Nanobody Recognition of a WYL Domain-Containing Protein

The target is a WYL domain-containing protein from the bacterium Aggregatibacter actinomycetemcomitans, perhaps only one domain of it. The binder is a nanobody of 120 residues. Structures and outcomes here are computed, not measured, and whether any design really binds is unknown.

Target sequence: MVLNDIVCKVYSGFCGLNYTKLLCRLFFILERSTRPSQSDSISHGNQLDEVIIKVDAKVAHYFTRRALLPNQEIIRHIENGELLIACKNIHEMEIIPLVQYWIPYLMVISPREMQKKITHKLQQYLISNN

The site lies mostly on strands. It mixes nonpolar residues (I52, I75, I78, L84, I109) with charged ones (E50, K54, E73, R76, E79, K88), and adds N80 from a loop and R112 from a helix.

Starting binder: QVQLQESGGGSVQAGGSLRLSCVASGSIYSIHIMDWYRQAPGKQRELVAGIVSEYFPFYGDFVKGRFTISRDNAKNTVYLQMDSLKPEDTAVYYCAADKGRYSRGLYAYWGHGTQVTVSS

Structure prediction before any mutation:
């Protein structure tokens, strides 16, 4: 409910006062500009029990030194110096902009719907450059 | 509560293959990550492989493409195909279930382990 209030109040300025609310606002605006009128689910997003993210070895040390993602927990150290990080009890709008900032070094593993959303945006961006 | 039982261990010569199975007593659909760990005498337990849901396998550093994890939720079973086995792969192999919500290690479920012995 709180995140729905944030999304619904983005244009009222309620979200503009801190980084989490600003990221929700920016995400809402970006989603509208890339996919107008197809779905209203973007404006509300999903509350998620857990997001699992693979972190490339090149940036892994930033995430081991401090928590850079909301509710970050390093759950596995895997081959080639990569990490799996879980972010629990979060809304999509808290995490998607951060993952996009770190492209291509952060890859959403779960939930698969979020992985597909980000993949689709990247594919559309590449098509636009042709 | 989920109980895990490993099978498929045994003795094999270097270069050989084994397939480990881990059968759960209940549905594993809600268990986000299933893992295989191993522990050799005098060494710390180490990650061999894991799988998120049925679609994202991941491996420990030493595996180097020799092992393949898979998961069949309909059979409540996790598999570890081990190929090109080396003597240093000799260990007790454990199946583990990570419910995510309890991933801080307090509520992980572990099997009894199965011995794998690789002779030169």
């Amino acid at each position: 409910m709180v995140l729905n209030d944030i999304v619904c109040k983005v244009y009222s300025g309620f979200c503009g006062l801190n980084y989490t609310k600003l990221l929700c606002r920016l995400f809402f605006i970006l989603e509208r500009s890339t996919r107008p009128s197809q779905s209203d689910s973007i404006s509300h997003g999903n509350q998620l029990d857990e997001v699992i993210i693979k972190v490339d070895a090149k940036v892994a040390h930033y995430f081991t030194r401090r928590a850079l993602l909301p509710n970050q927990e390093i759950i596995r150290h895997i081959e080639n110096g990569e990490l799996l990080i879980a972010c629990k009890n979060i809304h999509e709008m808290e995490i998607i902009p951060l993952v996009q900032y770190w492209i291509p070094y952060l890859m959403v593993i779960s939930p698969r719907e979020m992985q597909k959303k980000i993949t689709h945006k990247l594919q559309q961006y590449l098509i636009s450059n042709n | 509560q989920v109980q895990l039982q490993e099978s498929g261990g045994g003795s094999v010569q270097a270069g050989g293959s084994l397939r480990l199975s881990c059968v759960a007593s209940g549905s594993i659909y809600s268990i986000h990550i299933m893992d295989w760990y191993r522990q050799a005498p005098g060494k710390q337990r180490e990650l061999v492989a894991g799988i998120v849901s049925e679609y994202f396998p991941f491996y420990g550093d030493f595996v180097k493409g020799r092992f393949t994890i898979s998961r069949d939720n309909a059979k409540n079973t996790v598999y570890l195909q081990m190929d090109s086995l080396k003597p240093e792969d000799t260990a007790v192999y454990y199946c583990a279930a990570d419910k995510g919500r309890y991933s801080r290690g307090l509520y992980a479920y572990w099997g009894h382990g199965t011995q794998v012995t690789v002779s030169s």

Numbering is sequential along each chain. In the starting model, CDR1 places H32 and I33 near target E50 and I52, while D35 pairs with target R76. CDR2 covers I109, R76 and E79, and CDR3 adds a second acid, D98, against R76. Each variant below is built on the incumbent, the best design so far.

1. The first variant carries I33M in CDR1. I33 packs against target I52. The substitution is predicted to be very harmful, and the incumbent stays. No reliable placement is modelled for M33, so no new contacts can be read. Both side chains are nonpolar, and the contacts leave the result unexplained.

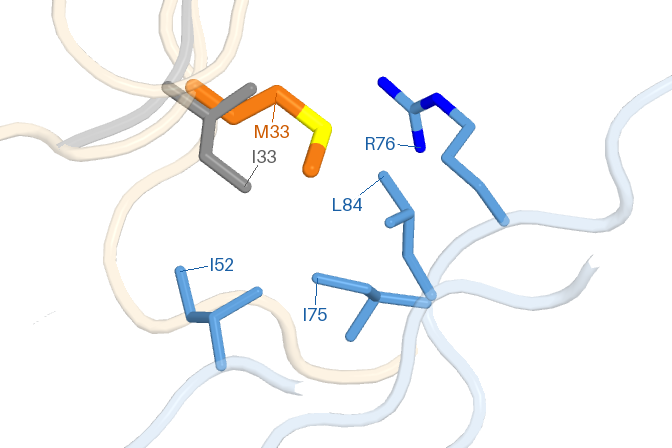
Close-up of I33M, with the old side chain in gray, the new one in orange and target residues I52, I75, R76 and L84 in blue. Throughout, dashed lines are the polar contacts of just the one model drawn; the text follows the consensus of the predictions, so the two can differ.

2. This variant carries F58Y in CDR2. F58 packs against target R76, I78 and L84. The variant is predicted to bind much more tightly and becomes the incumbent. Y58 keeps all that packing and adds an H-bond to R76, although V52 loses its contact with I52. Tyrosine probably helps by pairing an aromatic ring with a polar group beside a charged residue.

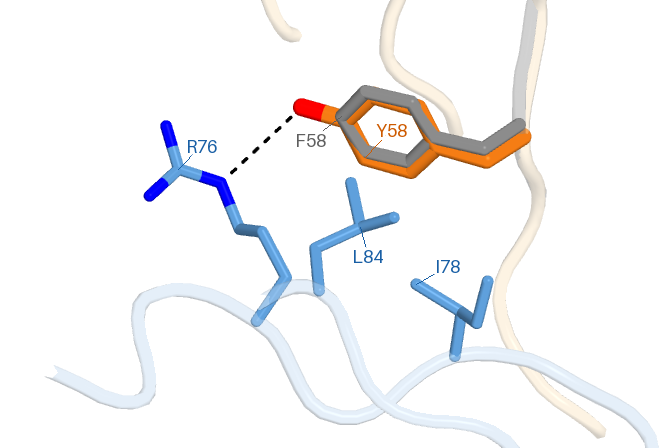
Close-up of F58Y beside target residues R76, I78 and L84.

3. Three substitutions come together: F56L, D98G and Y102F. F56 packs on target K54 and I109, D98 forms a salt bridge with R76, and Y102 packs on D49. Predicted affinity decreases sharply, so the incumbent stays. L56 keeps only I109, G98 has no steady contact, and F102 moves onto R76. Loss of the charge pair at 98 is a plausible contributor, but the effects are not separated.

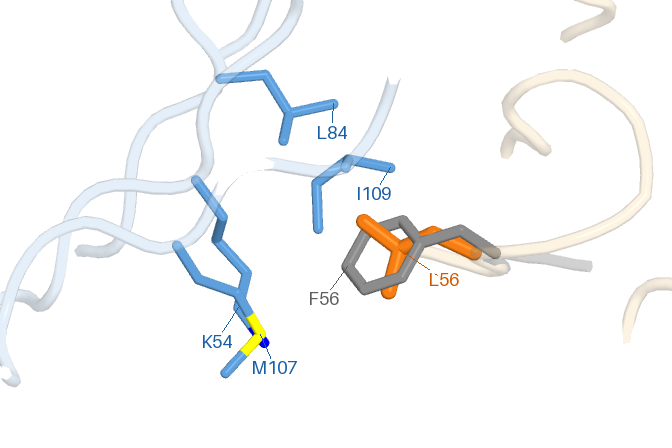
Close-up of F56L beside target residues K54, L84, M107 and I109.

4. Here the substitutions are Y58I, Y59S, D98N and R104P. Y58 bonds to and packs on target R76, also covering I78 and L84; Y59 packs on E79 and shares a backbone-backbone H-bond with it; D98 pairs with R76; R104 is free. The modelled interaction gets much weaker, and the variant is dropped. The pose shifts: I58 and N98 only graze the target, S59 loses contact, and P104 packs on R76. V52 regains I52, but H32, I33 and D61 lose contacts. Isoleucine cannot replace tyrosine's H-bond, which may be part of the cause.

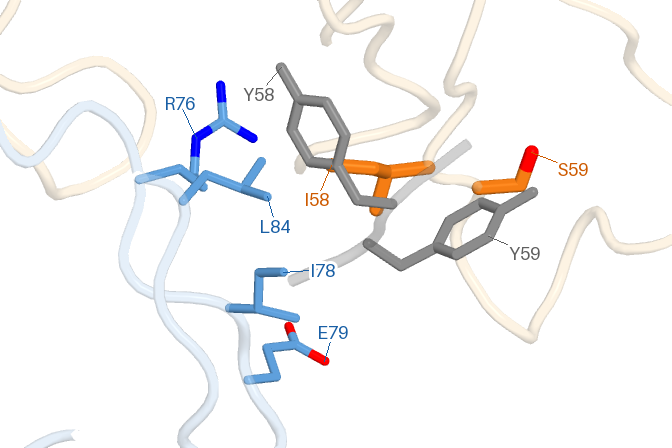
Close-up of Y58I and Y59S beside target residues R76, I78, E79 and L84.

5. I33Y returns to the CDR1 position that packs on target I52. The variant is predicted to bind more weakly, leaving the incumbent in place. Yet Y33 gains contacts: an H-bond to E50 and packing on E50, I52 and I75. Y55 also gains packing on I109. Elsewhere V52 loses I109 and D98 loses its salt bridge with R76; that lost charge pair may outweigh the gains.

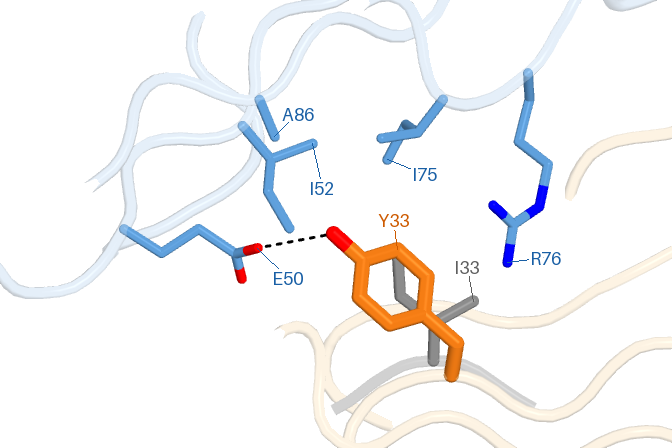
Close-up of I33Y beside target residues E50, I52, I75, R76 and A86.

6. This variant combines Y55F, F56I and Y102R. The Y55 side chain bonds to the backbone of target I109 and packs on R112, F56 packs on K54 and I109, and Y102 packs on D49. The combination is predicted to be very harmful and is not kept. Its modelled pose is too uncertain to yield contacts. Phenylalanine lacks the hydroxyl needed for the old bond at 55, a possible factor among three changes.

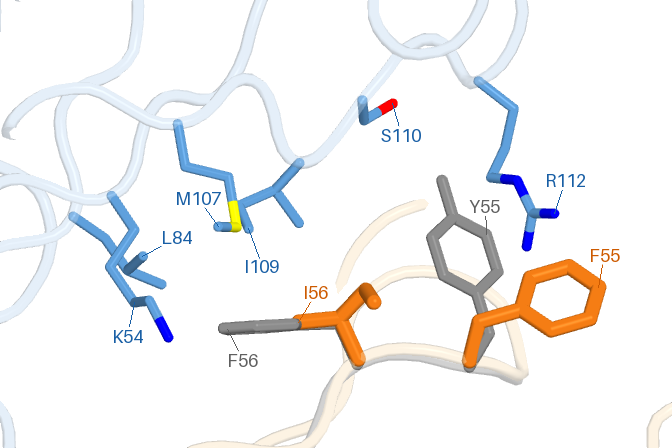
Close-up of Y55F and F56I beside target residues K54, L84, M107, I109, S110 and R112.

7. Four substitutions are made: H32K, E54D, R101A and A108D. H32 bonds to target S110, R101 lightly touches E50, and E54 and A108 make no steady contact. Predicted affinity is about the same, and the incumbent is retained. K32 now forms a salt bridge with E50, A101 brushes K88, and D54 and D108 remain free. The new charge pair may offset the lost H-bond.

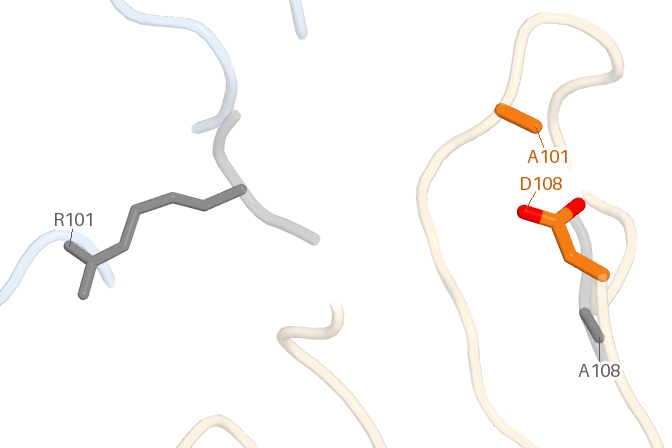
Close-up of R101A and A108D, with the old binder laid onto the new pose and no target residue near enough to be drawn.

8. D35K, D98E and R104L are tested together. D35 and D98 both form salt bridges with target R76, while R104 is free. The modelled interaction gets weaker, so the variant is set aside. In a different pose, K35 pairs with E79, E98 still pairs with R76 but sits near the like-charged E79, and L104 touches nothing steadily. That crowding of negative charge may be unfavorable.

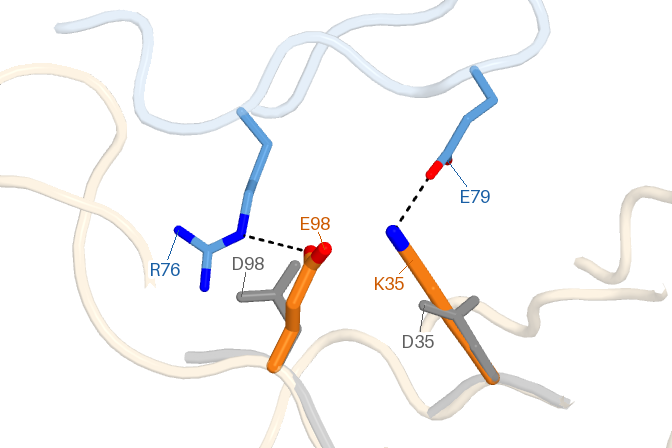
Close-up of D35K and D98E, with the old binder laid onto the new pose beside target residues R76 and E79.

9. I33M reappears, now with R101A, S103R and R104E. I33 packs on target I52, R101 grazes E50, and S103 and R104 make no steady contact. The variant is predicted to bind more tightly and becomes the incumbent. M33 packs on I75 and R76; A101 makes backbone H-bonds to E50 and K88 and packs on E50 and I52. R103 lightly touches E73, I74, I75 and R76, and E104 touches I75 and R76. H32, V52 and Y102 also gain contacts, Y102 through a backbone H-bond to R76. Opposite charges near E73 and R76 may help, but no single substitution can be credited.

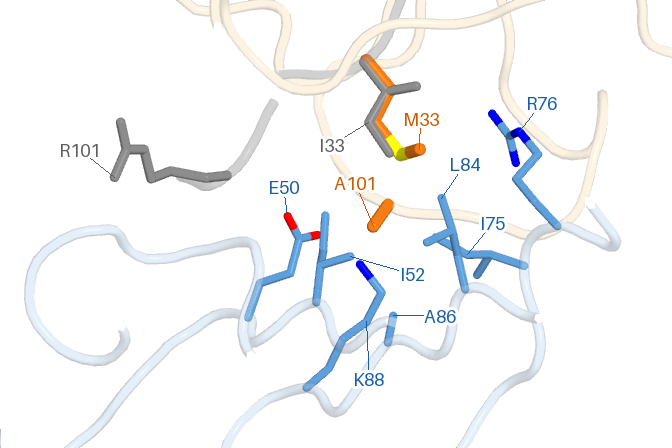
Close-up of I33M and R101A, with the old binder laid onto the new pose beside target residues E50, I52, I75, R76, L84, A86 and K88.

10. The next set is H32K, M33I, E104R and A108D. H32 bonds to target E50 and S110, M33 packs on I75 and R76, E104 grazes the same pair, and A108 is free. Predicted affinity decreases, and the incumbent holds. K32 pairs with E50, packs on I52 and keeps S110; I33 returns to I52; R104 and D108 have no steady contact. G100 and Y102 gain contacts, while V52 loses I52 and A101 loses E50. Arginine at 104 cannot offer R76 an opposite charge, one possible reason.

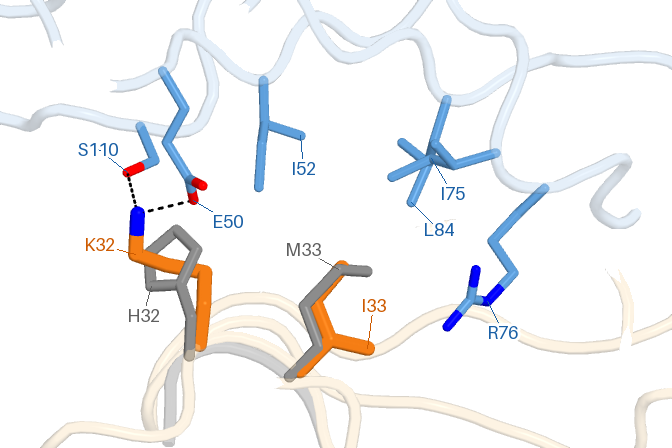
Close-up of H32K and M33I beside target residues E50, I52, I75, R76, L84 and S110.

11. D35I, Y55D, F56D and Y102L are combined. D35 pairs with target R76; the Y55 side chain bonds to the I109 backbone and packs on I109 and R112; F56 packs on K54 and I109; Y102 packs on K88 and makes a backbone H-bond to R76. The modelled interaction gets much weaker, and nothing is carried forward. With no dependable pose, new contacts cannot be given. Isoleucine at 35 has no charge to pair with R76, which may contribute.

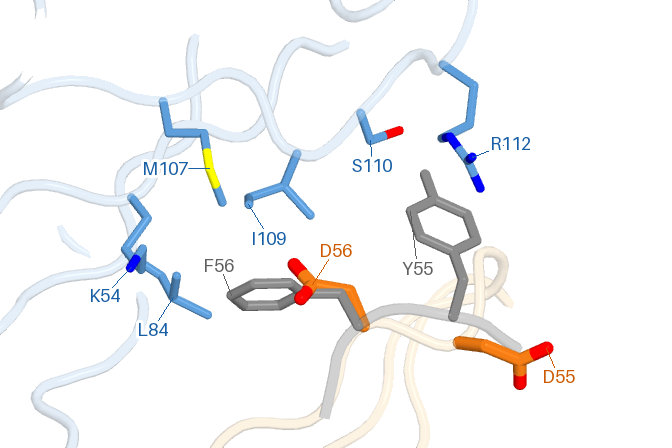
Close-up of Y55D and F56D, with the variant laid onto the earlier design's pose beside target residues K54, L84, M107, I109, S110 and R112.

12. R103D stands alone. R103 lightly touches target E73, I74, I75 and R76. This one substitution is predicted to be very harmful, and the incumbent remains. D103 has no steady contact; H32 loses S110, and A101 loses its packing on I52 and its backbone H-bond to K88. Reversing the charge near E73 probably replaces attraction with repulsion.

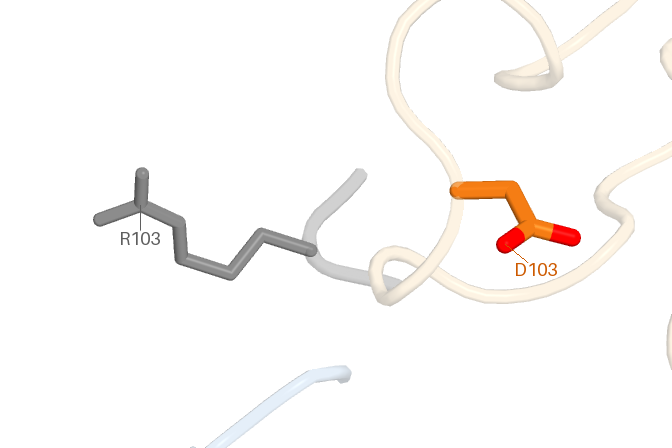
Close-up of R103D, with the old binder laid onto the new pose and no target residue near enough to be drawn.

13. This variant joins E54D, Y102K and Y107S. Y102 packs on target K88 and makes a backbone H-bond to R76; E54 and Y107 have no steady contact. Predicted affinity increases, and the variant becomes the incumbent. K102 keeps the backbone bond although its charge sits near K88, S107 brushes R76, and D54 stays free. L47 gains R76, A101 gains I75, and E104 gains a backbone-backbone H-bond with I75. H32 loses E50, M33 loses R76, and D98 loses its salt bridge. The added E104 bond may help, but the three substitutions are not separated.

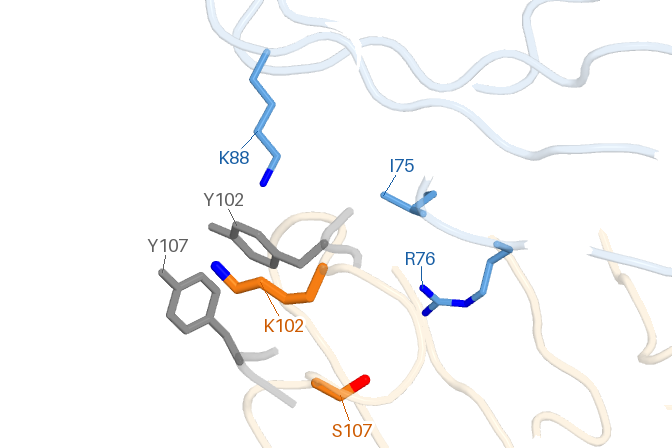
Close-up of Y102K and Y107S beside target residues I75, R76 and K88.

14. D35E, F56A and Y59K are introduced together. D35 pairs with target R76, F56 packs on K54 and I109, and Y59 packs on E79 with a backbone-backbone H-bond. The variant is predicted to bind much more weakly and is rejected. E35 keeps the salt bridge and K59 keeps both E79 contacts, but A56 only grazes I109. L47, Y58 and D61 also lose contacts. Alanine's small side chain probably leaves too little packing at 56.

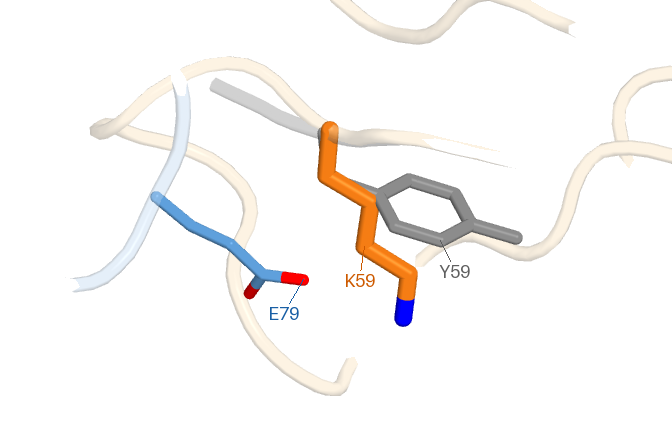
Close-up of Y59K beside target residue E79.

15. Y29S, H32K and L106E follow. H32 bonds to target S110, while Y29 and L106 make no steady contact. Together they are predicted to be harmless, with affinity about the same, and the incumbent stays. K32 keeps the S110 bond and packs on I52; S29 and E106 remain free. Little contact is lost, consistent with the small effect.

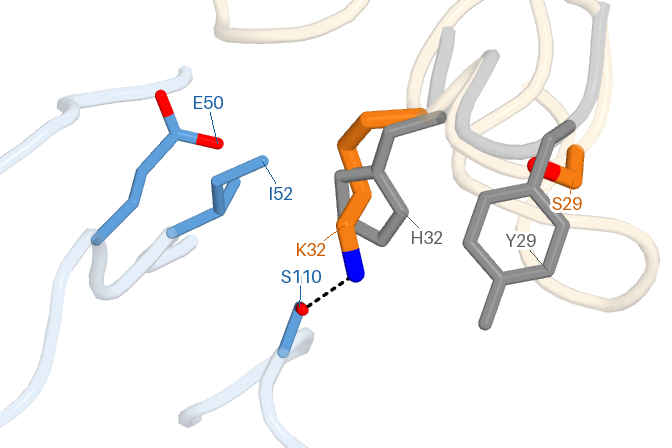
Close-up of Y29S and H32K beside target residues E50, I52 and S110.

16. F56I is tested by itself. F56 packs on target K54 and I109. The modelled interaction gets weaker, so F56 is retained. I56 still packs on I109 but loses K54. The smaller, nonaromatic side chain probably covers this patch less well.

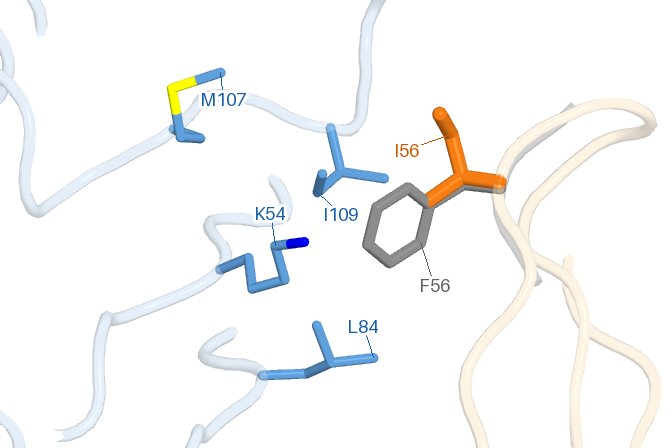
Close-up of F56I beside target residues K54, L84, M107 and I109.

17. F56L, Y58K and A101V are combined. F56 packs on target K54 and I109; Y58 bonds to R76 and packs on R76, I78 and L84; A101 makes backbone H-bonds to E50 and K88 and packs on I75. Predicted affinity decreases sharply, and the incumbent is unchanged. No new contacts can be assigned with confidence. Lysine at 58 would bring positive charge toward R76, a likely but unisolated problem.

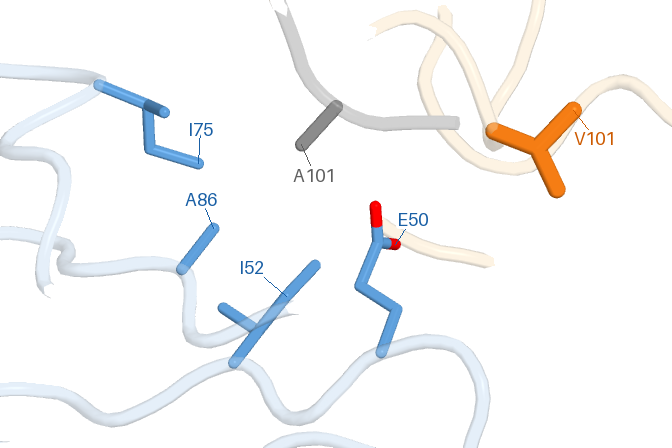
Close-up of A101V, with the variant laid onto the earlier design's pose beside target residues E50, I52, I75 and A86.

18. M33W, D35R, Y55K and F56I are made together. M33 packs on target I75, D35 pairs with R76, the Y55 side chain bonds to the I109 backbone and packs on I109 and R112, and F56 packs on K54 and I109. The set is predicted to be very harmful and is discarded. Again the pose is too uncertain for contacts. Arginine at 35 would set like charge against R76, a plausible contributor.

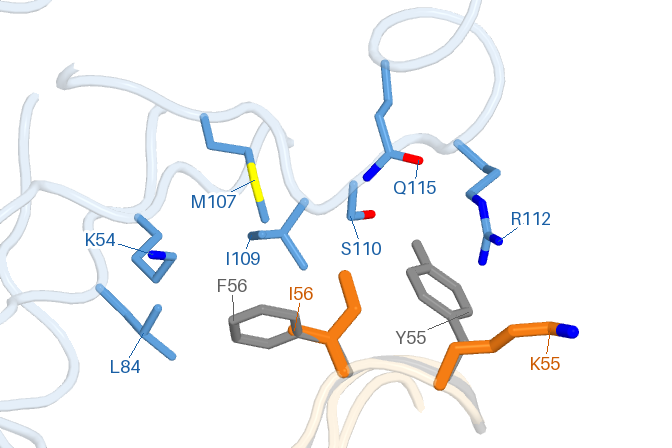
Close-up of Y55K and F56I, with the variant laid onto the earlier design's pose beside target residues K54, L84, M107, I109, S110, R112 and Q115.

The overall best is the variant from paragraph 13, predicted to bind much more tightly than the starting design.

Final binder: QVQLQESGGGSVQAGGSLRLSCVASGSIYSIHMMDWYRQAPGKQRELVAGIVSDYFPYYGDFVKGRFTISRDNAKNTVYLQMDSLKPEDTAVYYCAADKGAKREGLSAYWGHGTQVTVSS

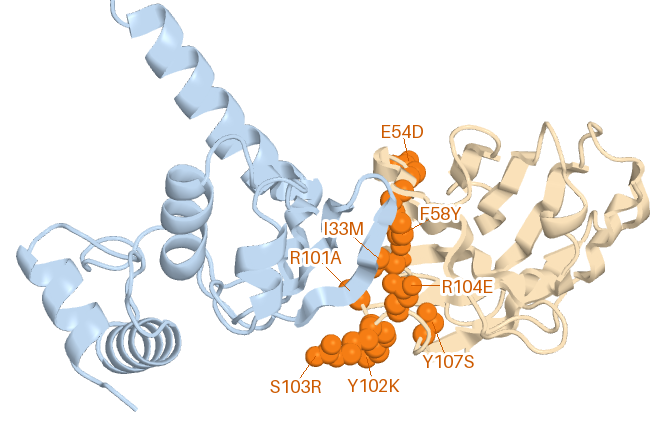
The whole final complex, with the target in pale blue, the binder in pale orange and the side chains that differ from the start as orange spheres.

What this target wants from a binder, as far as the predictions favor anything, is an aromatic CDR2 and well-placed charge. Position 58 gives the clearest lesson: tyrosine improves on phenylalanine by adding an H-bond to target R76 while keeping the packing. Position 56 favors phenylalanine over K54 and I109; isoleucine alone is worse, and leucine, alanine and aspartate appear only in losing combinations. Tyrosine at 55 is also worth keeping, though its replacements were never tested alone.

Around R76, an acid at 35 is the prudent choice. Lysine, isoleucine and arginine there all occur in weaker variants, but so does glutamate, which keeps the salt bridge. In CDR3, arginine at 103 suits E73, and aspartate there is best avoided. Glutamate at 104 accompanies a gain, but its own share is unknown.

Position 33 depends on context: methionine is harmful alone in the early design yet present in the best one, while tyrosine adds contacts without improving the prediction. Lysine at 32 looks tolerable in two combinations, though a third containing it is weaker. More contacts, then, do not guarantee a better predicted binder.